Scientist: How does a small helical binder grip a surface that mixes exposed hydrophobic side chains with acidic loops and polar strand residues? The target is the Ig-like C1-type domain of tapasin-related protein from Pongo abelii.

Target sequence: PKVRLSLANEALLPTLICNIAGYYPLDVVVTWTREELGGSPAQVSGASFSSLRQSVAGTYSISSSLTAEPGSAGATYTCQVMHISLEEPLG

Starting minibinder: SNAADNARIWRKFRKVIKHLPPKVRRRMMQTLLRVLQKVANESDEKEIDKIADQGIADFKKKYPKEMKAAEAGAAADEANN

The two are predicted to dock like this:
Amino acid sequence: PKVRLSLANEALLPTLICNIAGYYPLDVVVTWTREELGGSPAQVSGASFSSLRQSVAGTYSISSSLTAEPGSAGATYTCQVMHISLEEPLG
Amino acid sequence: SNAADNARIWRKFRKVIKHLPPKVRRRMMQTLLRVLQKVANESDEKEIDKIADQGIADFKKKYPKEMKAAEAGAAADEANN
């Protein structure tokens, strides 16, 4: 599976998008973590998910979106993808 | 929990998920999500691992035959590594 993180600037607060593609079978878990400058990374809640898509080859894709918190300039966001094909989470 | 904690939890779950039937595997992935949600604001590694181990134990109560078989498969994998 491939994971790509991007920003969408159409809103007052940036939306972070994690695109997960090329996976089989269907079951996947996605988590988000945030690290403030000088702080420890921690999971964040409030992520949303797109509709599931299936390619012609039969693999799946989905996107997870998270709106950045106000005043989080300089924070690093990471999405972690857990799927049976991965010995370690991808992110 | 941080990314390293989440990876450790994933490794615990994946060992048995690899050996579960598809319908049961989906339920185990749902259990993983609940565990990750429970530990989201926890920083103590011992407490995090305790919560993860409890989630696995609770799952085994629901699917004892499937988990017994999956645990046997996981043990065989470790013996081959």
């Amino acid at each position: 599976p491939k994971v790509r993180l991007s920003l969408a600037n159409e809103a007052l607060l940036p939306t972070l998008i994690c695109n997960i593609a090329g996976y089989y079978p269907l079951d996947v878990v996605v988590t988000w973590t945030r690290e403030e400058l000088g702080g420890s990374p921690a999971q964040v809640s409030g992520a949303s998910f797109s509709s599931l898509r299936q390619s012609v080859a039969g693999t799946y894709s989905i996107s997870s979106s998270l709106t950045a918190e106000p005043g989080s300039a300089g924070a690093t966001y990471t999405c972690q993808v857990m799927h049976i094909s991965l010995e370690e989470p991808l992110g | 929990s941080n990314a390293a904690d989440n990876a450790r939890i994933w490794r615990k779950f994946r060992k048995v998920i690899k050996h579960l039937p598809p319908k049961v595997r989906r339920r185990m992935m749902q259990t993983l999500l609940r565990v990750l949600q429970k530990v989201a604001n926890e920083s103590d590694e011992k407490e995090i691992d305790k919560i993860a181990d409890q989630g696995i134990a609770d799952f085994k109560k629901k699917y004892p035959k499937e988990m017994k078989a999956a645990e046997a498969g996981a043990a065989a994998d470790e013996a081959n590594n």

Colleague: All structures and binding effects here are computed, not measured. On the binder's first helix, W10 lies against target M82, H83, I84, E88 and P89, while W10 and R14 hydrogen-bond to the backbone of that target loop. On the second helix, M29, L32 and L36 cover a target patch around V29.

Scientist: What do the binder mutations N6V, K18M and R26N do together?

Colleague: That variant is expected to be a weaker binder than the start. In helix 1, V6 trades hydrogen bonds to target Q43 and Q80 for packing, and M18 only grazes target I84. In helix 2, N26 replaces a salt bridge to target D27 with a hydrogen bond. Any of these could be responsible.

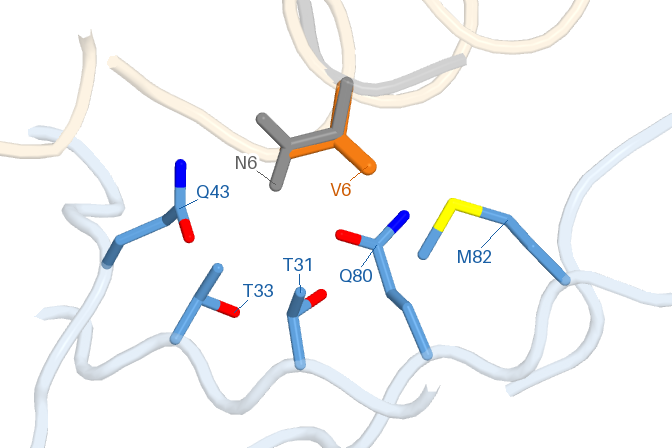
N6V is shown near target T31, Q43, Q80 and M82, with the old side chain gray, the new one orange and target residues blue. These views use one predicted model apiece and draw its polar contacts as dashes; the discussion ignores those that don't recur across predictions.

Scientist: And N2S, L20S and P21G, in the binder's loops?

Colleague: Predicted binding is about the same, so the start remains the current lead. S2 rests on target P41 as N2 does, and positions 20 and 21 make no lasting target contact before or after.

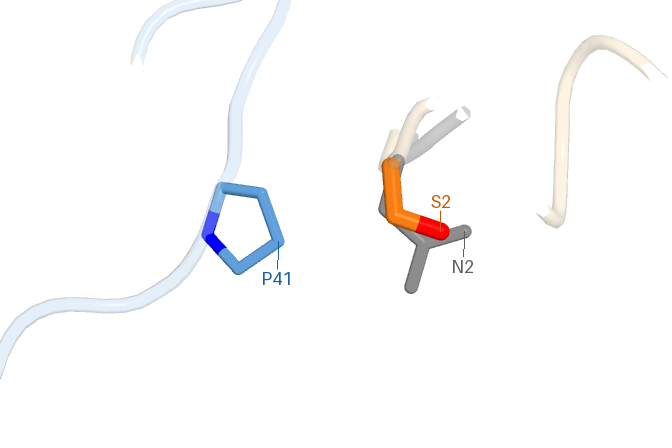
N2S is shown beside target P41.

Scientist: What about A40V, in helix 2?

Colleague: It is expected to bind much like the lead and is not kept. Either side chain lies against target Q43, so the extra bulk finds no new partner.

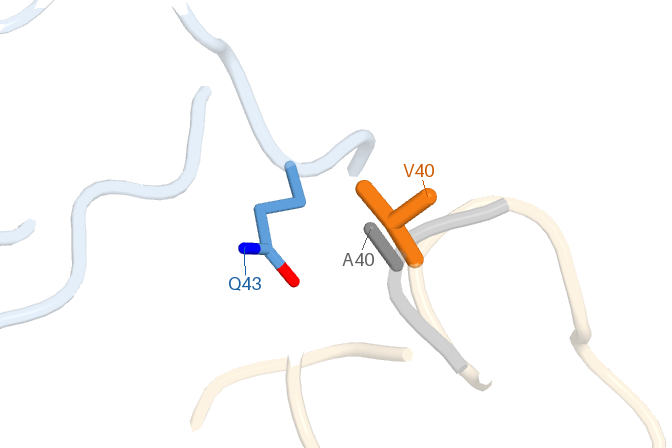
A40V is shown beside target Q43.

Scientist: How does R14Y, in helix 1, fare?

Colleague: It is expected to be a slightly weaker binder. Tyrosine packs against target I84, L86 and E87 but loses arginine's hydrogen bonds to the backbone of I84 and L86. Those carbonyls probably suit a flexible donor, and R14 stays.

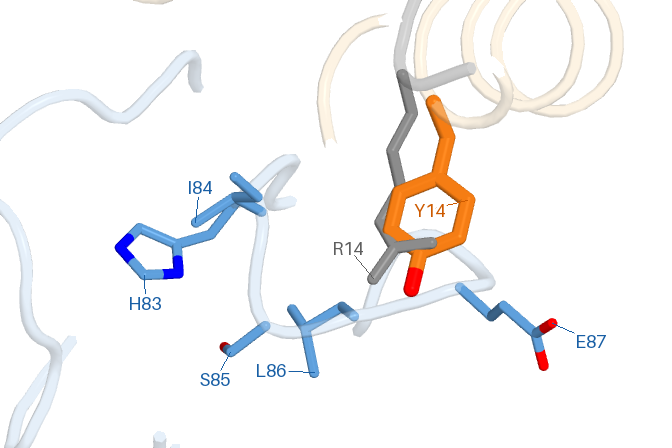
R14Y is shown with target residues H83 through E87.

Scientist: And A75E, in helix 4?

Colleague: No real change in binding is expected, and the lead stands. Neither residue is close to the target.

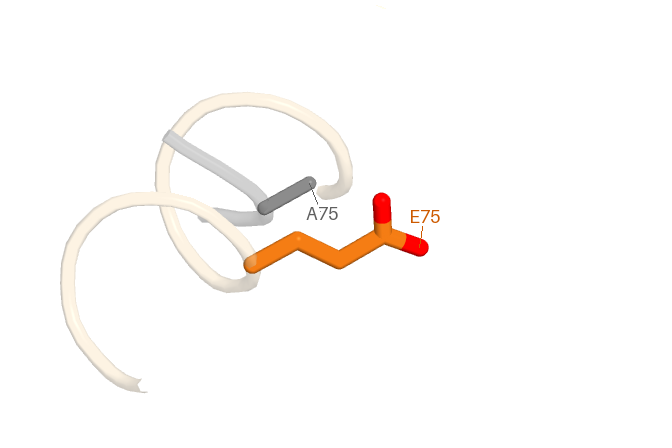
A75E is shown with no target residue near enough to draw.

Scientist: What does I17L do in helix 1?

Colleague: The variant is expected to be a comparable binder and is set aside. Isoleucine packs against target I84 whereas leucine hardly reaches it, suggesting that this contact contributes little.

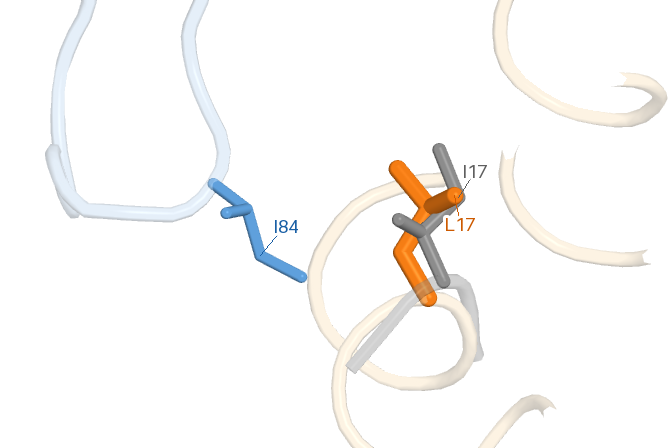
I17L is shown near target I84.

Scientist: What happens with N6M?

Colleague: This is expected to be a stronger binder, and it becomes the current lead. Methionine gives up the hydrogen bonds to target Q43 and Q80 and lies against T33 and Q43. A long, flexible nonpolar chain may gain more by covering this surface than asparagine gains from bonds that compete with water. Valine is shorter, but its variant carries other mutations, which clouds the comparison.

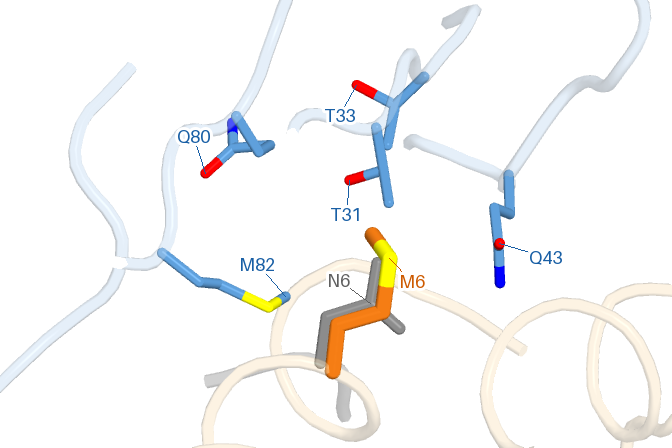
N6M is shown among target T31, T33, Q43, Q80 and M82.

Scientist: And R26G on that background?

Colleague: Binding is predicted to hold about level, and R26 stays. Glycine loses the salt bridge to target D27, and so does the neighboring binder R25. Charge pairing there appears dispensable, though new packing elsewhere may compensate.

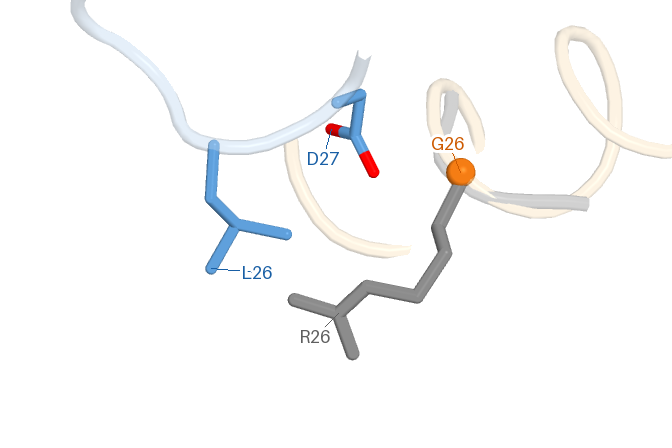
R26G is shown near target L26 and D27.

Scientist: What about M6L, K18W and M29Q together?

Colleague: A far weaker binder is expected, so the lead is unchanged. In the lead, M6 covers target T33 and Q43, K18 meets target I84, and M29 spans target D27, V28 and V29. The variant cannot be placed reliably, leaving its contacts unknown. A polar glutamine against those valines could be costly, but its effect is not isolated.

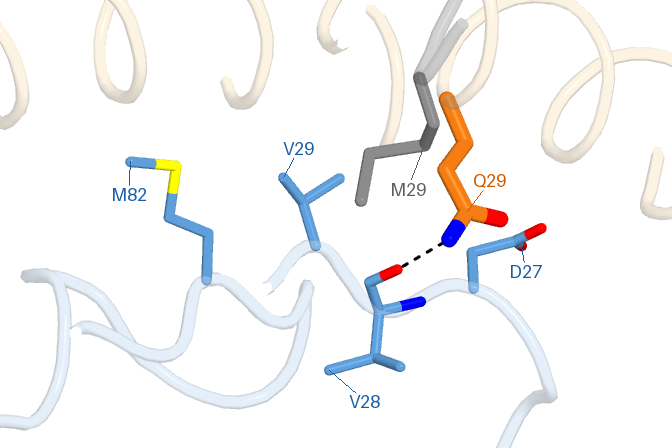
M29Q is shown with target D27, V28, V29 and M82.

Scientist: How about N2S, I17L and L33R?

Colleague: This variant is expected to be a slightly stronger binder, and all three mutations enter the current lead. In helix 2, L33 only brushes target V29, whereas R33 packs against it and hydrogen-bonds to the backbone of V28. S2 remains marginal, and L17 eases away from target I84. Arginine is a plausible contributor, since the other two appear in neutral variants, but it is not tested alone.

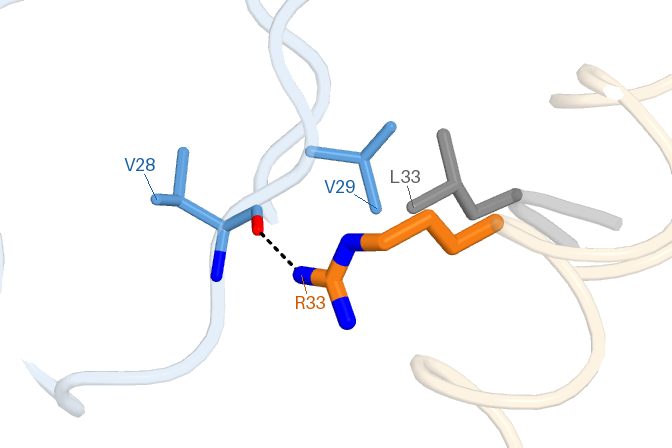
L33R is shown beside target V28 and V29.

Scientist: What does A7K do in helix 1?

Colleague: It is expected to make a weaker binder and is dropped. Both residues sit against target P89, and no contact is lost, so the contacts do not explain the decline.

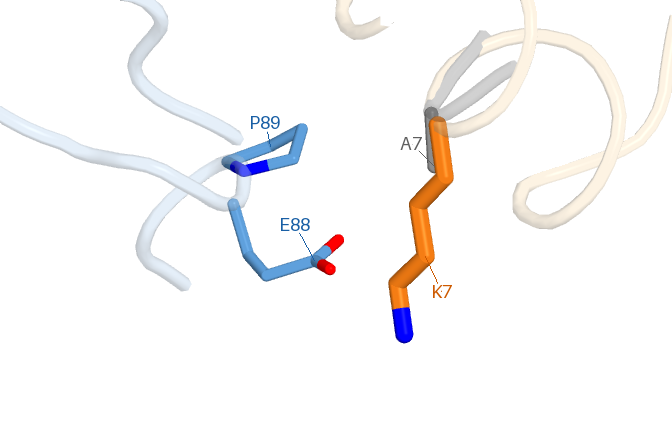
A7K is shown near target E88 and P89.

Scientist: And A3P, at the start of that helix?

Colleague: A slightly stronger binder is expected, making this the current lead. Alanine's backbone hydrogen bond with target P41 goes, but proline keeps the packing there and adds target T33. Proline often suits a helix's first turn, so its ring may add coverage at little structural cost.

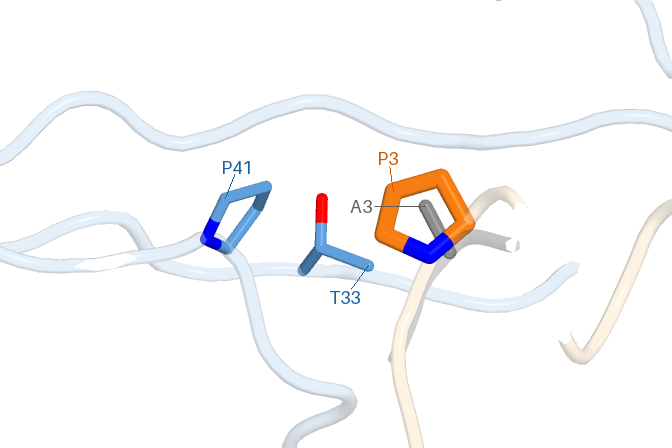
A3P is shown with target T33 and P41.

Scientist: What comes of S1I, A7I and W10H?

Colleague: The variant is expected to be a far weaker binder and is not kept. No dependable bound arrangement emerges. In the lead, S1 hydrogen-bonds to target Q43, A7 meets target P89, and W10 spreads across the target's M82 to P89 stretch. The smaller, more polar histidine probably covers that surface poorly, though either isoleucine could also hurt.

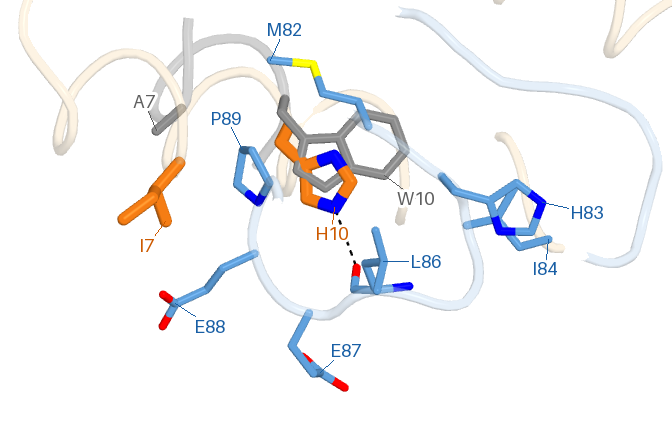
W10H and A7I are shown with target M82, H83, I84, L86, E88 and P89.

Scientist: And K50R, in helix 3?

Colleague: Expected binding is essentially unchanged, as is the lead. Neither side chain steadily engages the target.

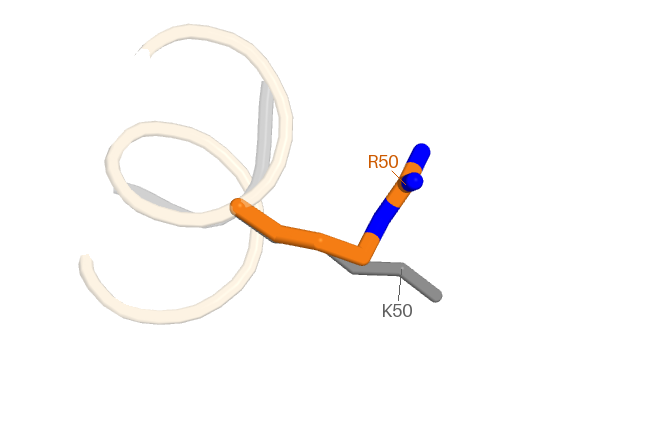
K50R is shown with no target residue close enough to draw.

Scientist: What about P3I, L17I and R33K?

Colleague: Together they are expected to give a weaker binder, so none is retained. I3 still meets target T33 and P41, and I17 regains packing against target I84. K33, however, loses the bond to the target's V28 backbone and scarcely reaches V29. That fits a useful role for arginine, although removing proline may also matter.

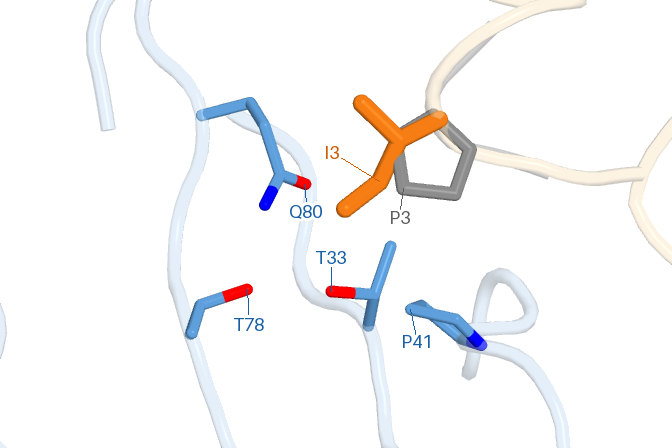
P3I is shown among target T33, P41, T78 and Q80.

Scientist: How does K38R, in helix 2, compare?

Colleague: It is expected to be a similar binder and is not adopted. This helix carries part of the interface, but neither residue at 38 keeps contact with the target.

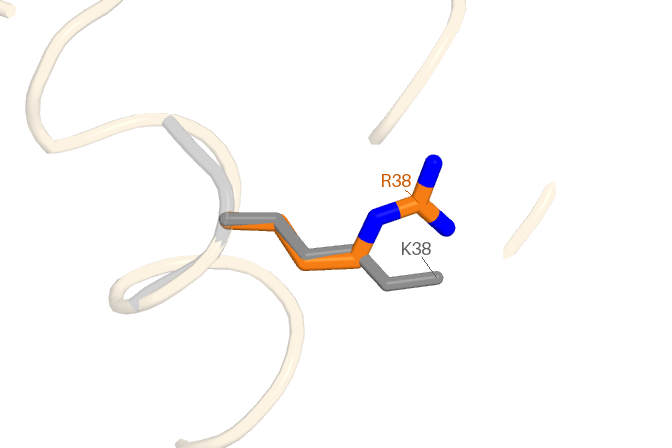
K38R is shown without target residues, none being near enough.

Scientist: Which design is best overall?

Colleague: The lead carrying N2S, A3P, N6M, I17L and L33R. It is expected to be a far stronger binder than the start, and its interface is modelled with confidence.

Final sequence: SSPADMARIWRKFRKVLKHLPPKVRRRMMQTLRRVLQKVANESDEKEIDKIADQGIADFKKKYPKEMKAAEAGAAADEANN

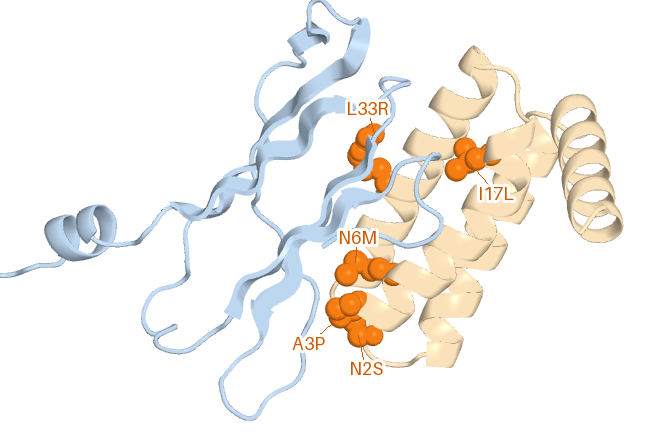
The whole final complex is shown with the target pale blue, the binder pale orange and side chains that differ from the start as orange spheres.

Scientist: So what does this target want from a binder?

Colleague: The predictions favor nonpolar coverage combined with hydrogen bonds to the target's backbone. Single mutations support a long, flexible methionine at binder position 6 and, more modestly, proline at 3 and arginine at 14. Grouped mutations suggest keeping a large aromatic at 10, methionine at 29 and arginine at 33. Binder L32 and L36 complete the packing over target V29, T31 and M82, though neither is varied.

The predictions disfavor lysine in place of the small alanine at 7 and, mildly, tyrosine at 14. The largest losses come with combinations that include a more polar residue at 10 or 29. The salt bridge to target D27 seems optional, and mutations away from the interface offer no clear predicted gain.